# Fitting a minibinder to the resolvase RusA

A surface that mixes greasy side chains, charges and exposed backbone poses a chemical problem: a binder must cover the nonpolar parts without stranding the polar ones. The site here, formed from strands, loops and a helix, belonged to the crossover junction endodeoxyribonuclease RusA of Gammaproteobacteria.

Target sequence: MYRLVLPFPPSNNTYYRHVDNKVVLSKKGRLYKADVAKVLESYGYARLMIDKPVICRLELYRPDKKKKWDSDNYFKGVYDSLSHAGFWVDDHLVVESQARKMEPDGLGRVVVNVDYDMGNTF

Starting binder, a helical protein of 66 residues: NDDDDDEDEEELIAWAARLLEEYEGEEEIVAAANSPEGRRERRRHRGRNMQVILAEARMALARARQ

Predicted structure:
Amino acid sequence: MYRLVLPFPPSNNTYYRHVDNKVVLSKKGRLYKADVAKVLESYGYARLMIDKPVICRLELYRPDKKKKWDSDNYFKGVYDSLSHAGFWVDDHLVVESQARKMEPDGLGRVVVNVDYDMGNTF
Amino acid sequence: NDDDDDEDEEELIAWAARLLEEYEGEEEIVAAANSPEGRRERRRHRGRNMQVILAEARMALARARQ
């Protein structure tokens, strides 16, 4: 089981931008990806390269008091950033994704819980 | 104010390092960051992501132990 506390991610639509018929990583997306890599270095997970199926659960603490938002709009930025940081080999290994809205407390963040999916019921 | 933040960032990193030395768990760190002192420190350095500052502090503490 791994537990990571990362910066609150940009939404999927903010992580990417459309420029001249191309989909590119936005400036906010580049910053987030770099920030995640630094956080993973501090945990010692930067070259972990998990290569087995996992279950991933996000706990989303918004940095603001916005009340109307979709919890499922934050996976792409987190998963892409974790792949880039070397946490797992590829995010196709995630066999189950969950996102939960948490009560804002003034410190925007996402808590990422990763468990190995054994693929069996013991 | 991007270019002259290095000294302010070092102060914020030092503060975050004290939090990591004083507290064992995530919940205590969050509570300390939301305390009156913690909010003052975070306001001094608006635009700095707390999770990045904590990461810098962890790495600084690890280097000091070697």

All structures and effects on binding were computed, and none was tested by experiment. Each variant was built on, and compared with, the best design so far, called the working design.

## 1. Q51Y + A55I

In the binder's fourth helix, Q51 lay against the target's V5, L6 and P7, and A55 against its K38 and V39. The variant was expected to be a much weaker binder. It yielded no reliable model of the complex. Branched isoleucine may have crowded the target helix, though neither mutation was tested alone.

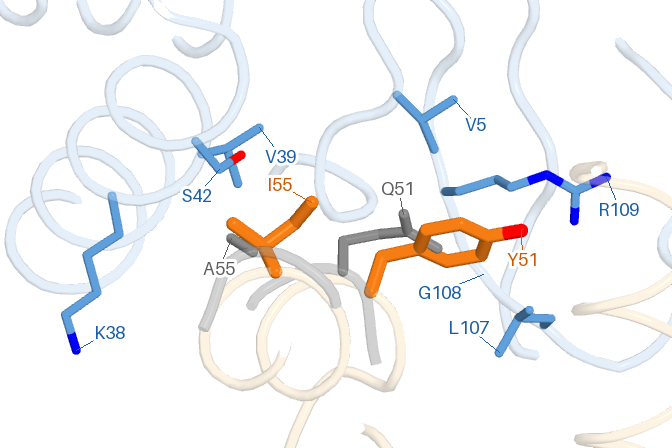
Q51Y + A55I near target V5, K38, V39 and L107, with old side chains gray, new ones orange and target residues blue. The close-ups each come from a single predicted structure, whose polar contacts are dashed; the text goes by what most predictions agree on, which may be fewer bonds.

## 2. Q51W

This mutation changed only the glutamine beside target V5, L6 and P7. It was expected to enhance affinity and entered the working design. Tryptophan kept those contacts, reached target L107 and R109, and hydrogen-bonded to the G108 backbone. Its broad ring, which carries an NH donor, probably suited a nonpolar patch edged by exposed backbone.

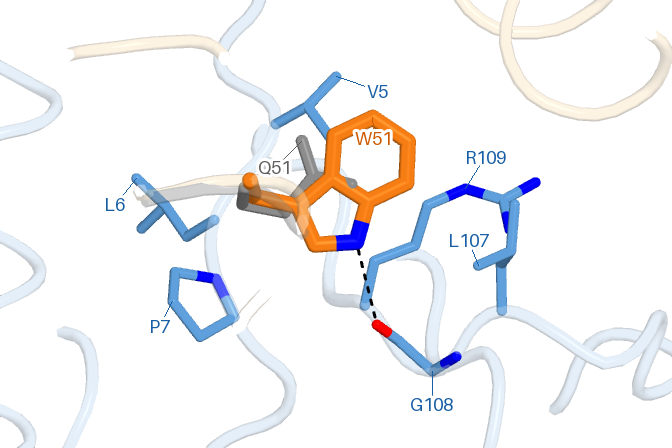
Q51W with target V5, L6, P7 and L107 to R109.

## 3. N34G

Binder N34, in the second helix, hydrogen-bonded to the backbone of target D105. Glycine here was expected to reduce affinity. The bond vanished, leaving only a glancing touch on target L107, and glycine's flexibility may also have loosened the helix.

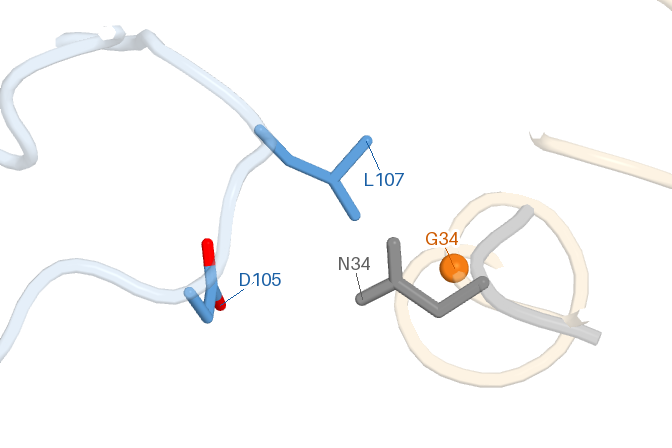
N34G beside target D105 and L107.

## 4. E41W + A62R

Neither binder E41, in the third helix, nor A62, in the fourth, had a lasting target contact. The variant was expected to be a stronger binder, and both mutations were kept. W41 stayed unengaged, but R62 hydrogen-bonded to the backbone of target S42, and binder R42 to that of target G106. Arginine's long reach plausibly helped, although its effect was not isolated.

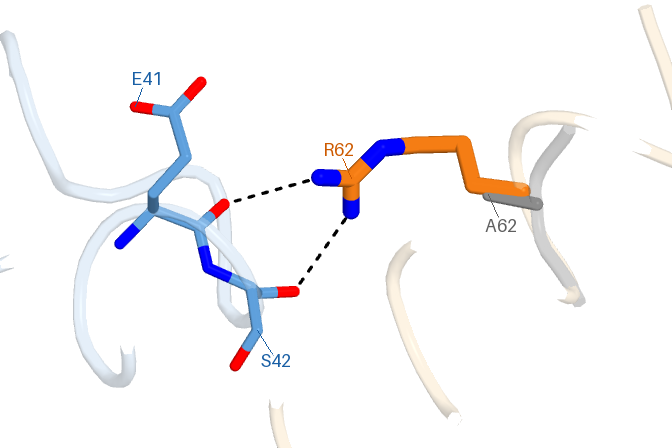
A62R near target E41 and S42.

## 5. V30A + R58N

Binder V30, in the second helix, touched target D105 and L107, while R58, in the fourth, lay against target S42 and hydrogen-bonded to it. Together the mutations were expected to reduce affinity sharply. A30 retained only L107, N58 bonded to the S42 backbone, and binder W51 lost target L6 and P7. Shortening both side chains may have shifted the binder's seating.

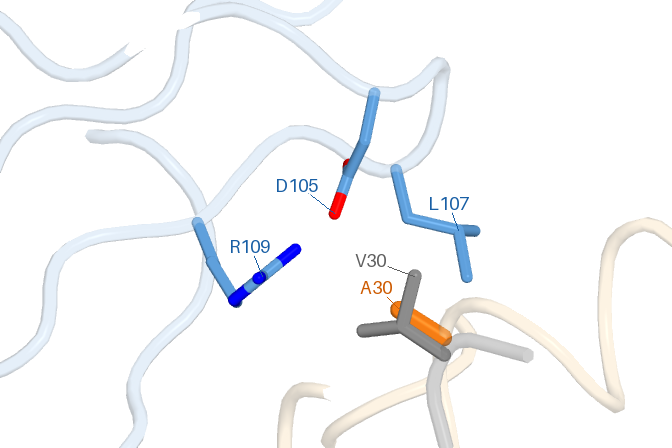
V30A with target D105, L107 and R109.

## 6. V52A + A55F

Binder V52 rested on target D35, and A55 on target K38 and V39. A far weaker binder was expected, and no dependable placement emerged. Bulk at position 55 was again a suspect, but trimming V52 could also have mattered.

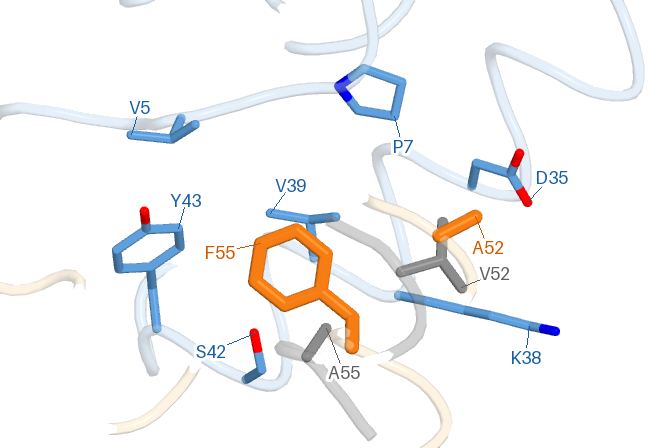
V52A + A55F facing target D35, K38 and V39.

## 7. V30L + E56Y

Binder V30 met target D105 and L107, and E56 formed a salt bridge with target K38. The pair was expected to reduce affinity greatly. Y56 still touched K38 but could not pair with its charge. L30 contacted L107 and R109, while binder M50 and W51 lost L107, suggesting that leucine disturbed its neighbors' fit.

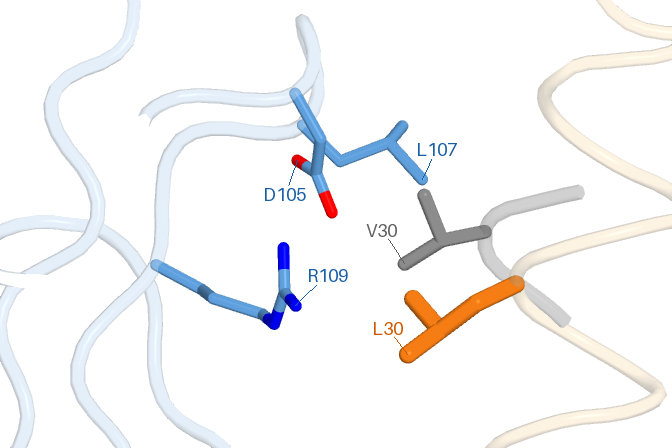
V30L beside target D105, L107 and R109.

## 8. N34R + W51V

Binder N34 bonded to the target's D105 backbone, and W51 spanned its V5 strand and L107 loop. This variant was expected to be a much weaker binder. R34 preserved the backbone bond, but V51 reached only V5, L6 and P7. Losing the ring's hold on the loop was the likelier cause.

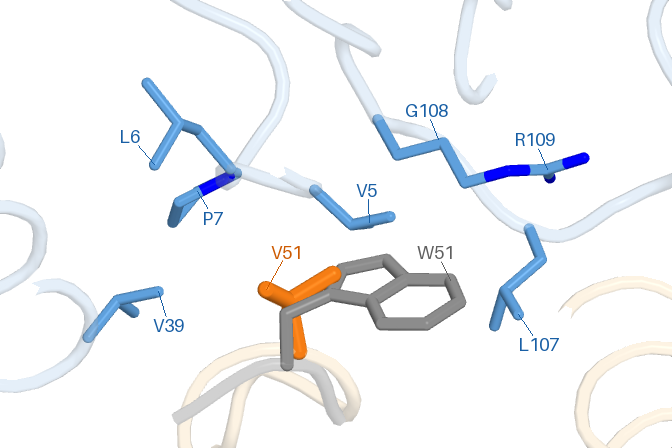
W51V with target V5, P7, L107 and G108.

## 9. R58N

The binder's arginine against target S42 was now replaced alone. The mutation was expected to reduce affinity. Asparagine bonded to the S42 backbone but lost arginine's packing, and binder W51 slipped off target L6. The penalty was milder than in variant 5, implying that V30A had contributed there.

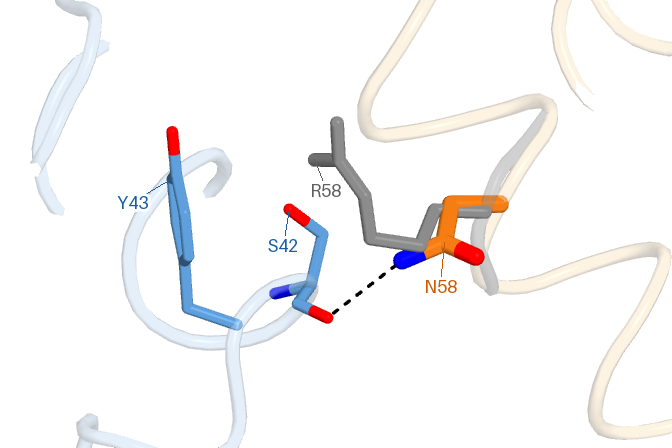
R58N near target S42 and Y43.

## 10. E26D + R58W

Binder E26, in the second helix, touched target V5 and paired with R3, though it lay near the target's acidic E59. Binder R58 engaged target S42. A weaker binder was expected. Yet D26 formed salt bridges with R3 and R109, and W58 both touched S42 and bonded to its backbone. Binder R62 lost its own bond there, perhaps displaced by the ring, but the contacts gave no clear explanation.

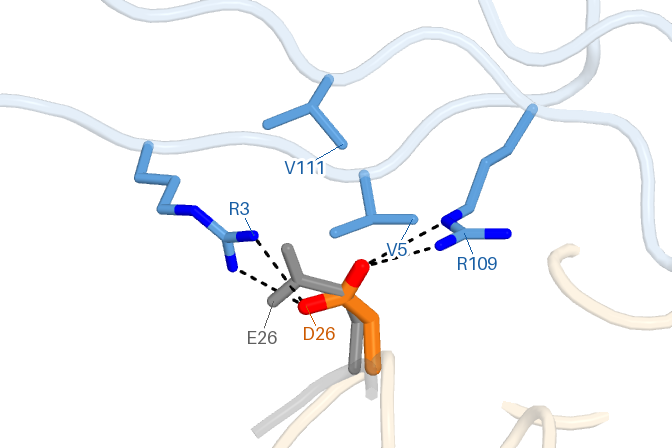
E26D with target R3, V5 and R109.

## 11. E26K + W51E

Binder E26 paired with target R3, while W51 covered the patch around target V5 and L107. The mutations were expected to reduce affinity severely. K26 lost the salt bridge, and E51 lost L107, G108 and R109. Both the reversed charge and an acid on a greasy surface were plausible liabilities.

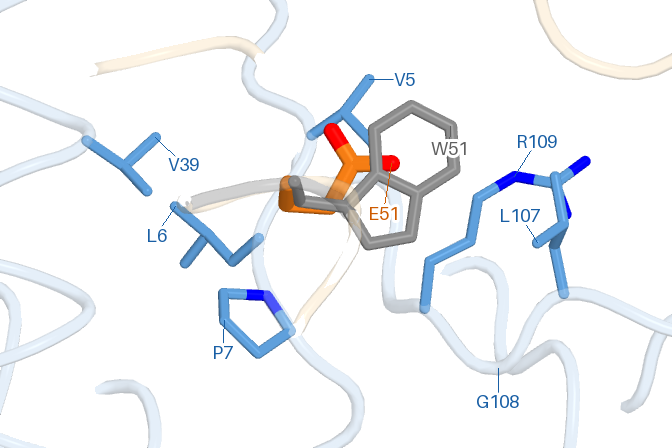
W51E among target V5, L6, P7 and L107.

## 12. V30D + M59L

Binder V30 adjoined target D105 and L107, and M59, in the fourth helix, lay across target K38, E41 and S42. The result was expected to be a far weaker binder. D30 gained a salt bridge with R109 but sat near the like-charged D105, and binder N34 lost its bond there. L59 lost K38. Repulsion may have outweighed the new ion pair.

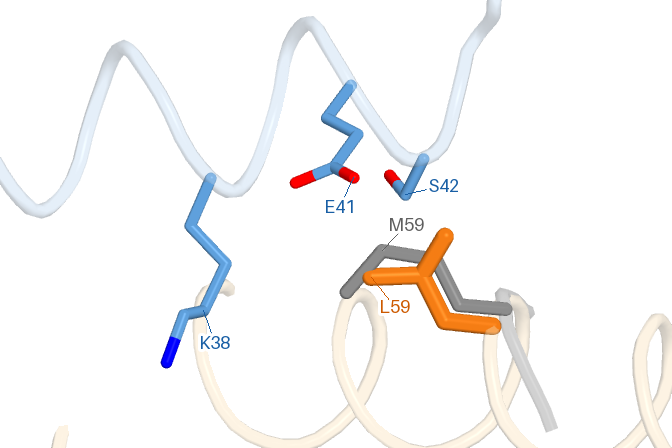
M59L with target K38, E41 and S42.

## 13. E56K + R62A

Binder E56 paired with target K38, and R62 bonded to the target's S42 backbone. These changes were expected to reduce affinity. K56 still touched K38, now with matching charge, and A62 made no stable contact. Either lost polar interaction could have been responsible.

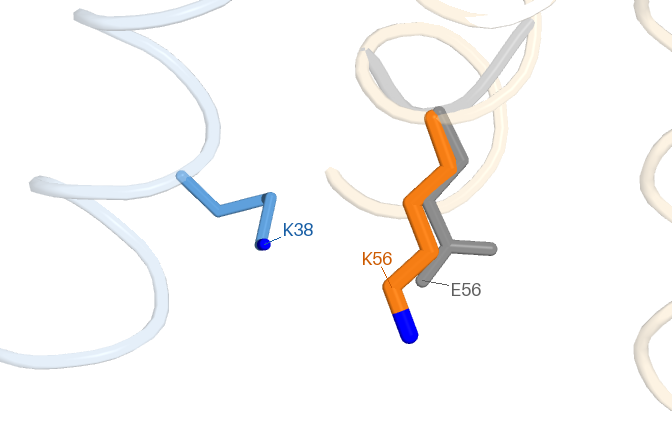
E56K beside target K38.

## 14. M59I

Binder M59 spanned target K38, E41 and S42. Isoleucine was expected to leave affinity about unchanged and was not adopted. It kept E41 and S42 but lost K38, and binder E56's salt bridge to that lysine disappeared too. Neither link to K38 therefore seemed essential.

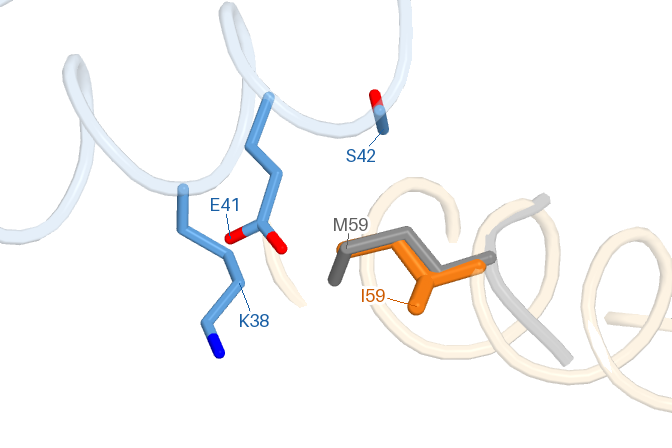
M59I with target K38, E41 and S42.

## 15. D6E + A33L

Binder D6, in the first helix, had no persistent target contact, while A33, in the second, just grazed target L107. The variant was expected to be a stronger binder and became the working design. E6 remained unengaged. L33 and binder N34 settled against L107 as M50 and W51 released it. Better nonpolar coverage by leucine was the likely source, though it was not tested alone.

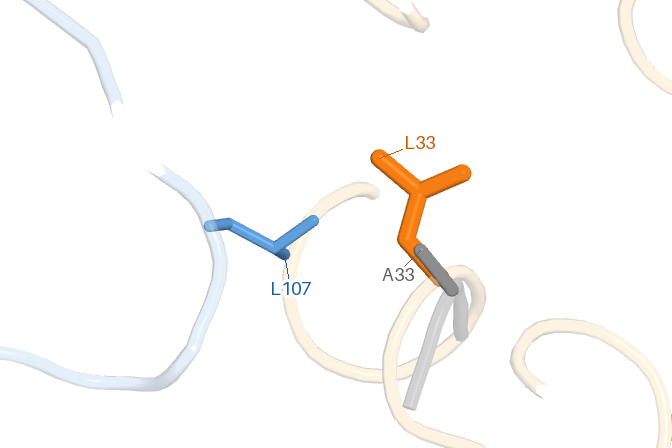
A33L beside target L107.

## 16. A17Q + R48H

Binder A17, in the first helix, and R48, in a loop, had no regular contact with the target. Affinity was expected to stay much the same, and neither mutation was kept. The new residues also made no lasting contact. Binder R42 lost its bond to target G106, apparently at little cost.

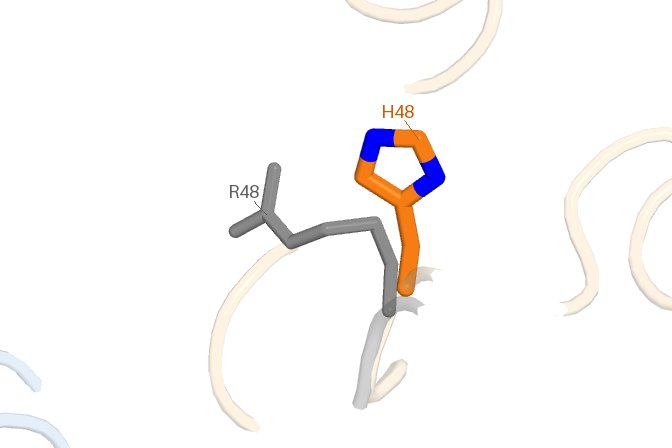
R48H, with no target residue close enough to draw.

## 17. D5E + M59I

Binder D5, in the first helix, did not engage the target, whereas M59 touched its K38, E41 and S42. An equally strong binder, roughly, was expected, so the working design stood. E5 gained no contact, and isoleucine repeated the losses at K38 seen in variant 14.

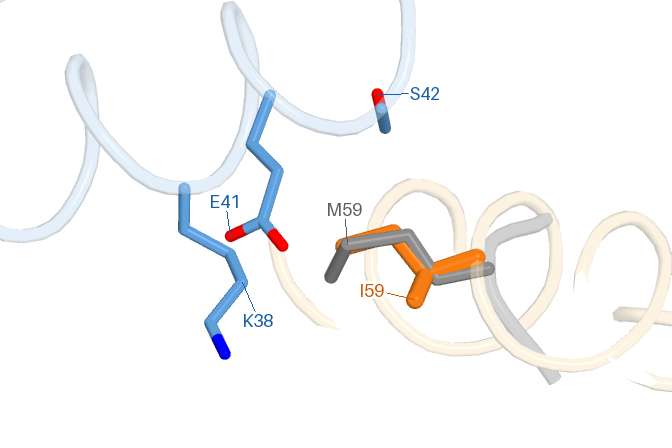
M59I near target K38, E41 and S42.

## 18. L33F + A55K

Binder L33 covered target L107, and A55 faced target K38 and V39. The pair was expected to reduce affinity drastically. No trustworthy complex was obtained. Lysine may have brought both crowding and repulsion beside K38, although phenylalanine could have fitted poorly too.

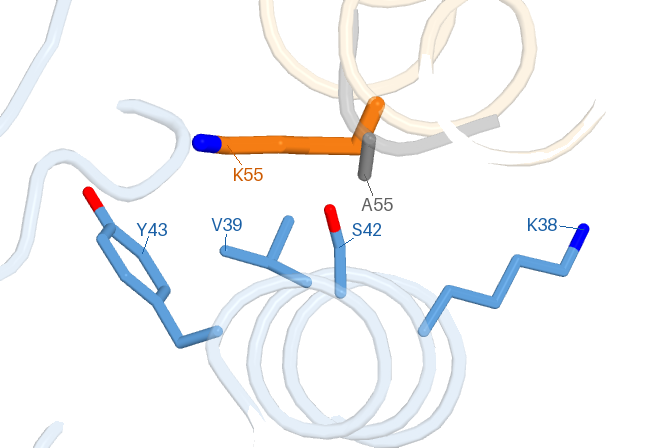
A55K facing target K38, V39, S42 and Y43.

## What this target wants from a binder

The best design was variant 15, carrying D6E + A33L + E41W + Q51W + A62R, and it was expected to be a much stronger binder than the start.

Final sequence: NDDDDEEDEEELIAWAARLLEEYEGEEEIVAALNSPEGRRWRRRHRGRNMWVILAEARMALRRARQ

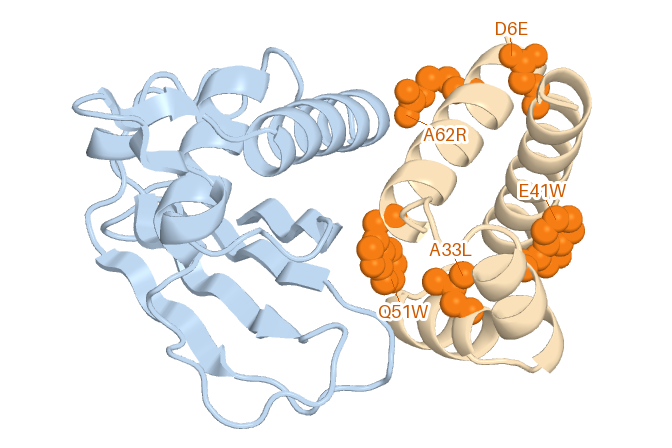
The final complex, with the target pale blue, the binder pale orange and side chains that differ from the start as orange spheres.

The predictions favored tryptophan at binder position 51, bridging the target's V5 to P7 stretch and its G108 loop. Around target L107 they favored valine at 30 and leucine at 33, with asparagine at 34 bonding to the D105 backbone. Along the target helix, they favored alanine at 55 and arginines at 58 and 62 beside S42. Glutamates at 26 and 56 complemented target R3 and K38, though their individual value remained uncertain, and position 59 accepted methionine or isoleucine.

The models argued against glycine at 34 and asparagine at 58. Mutations tested only in pairs also warned against enlarging 55, replacing V30, putting valine or glutamate at 51, or facing the target's basic residues with lysine.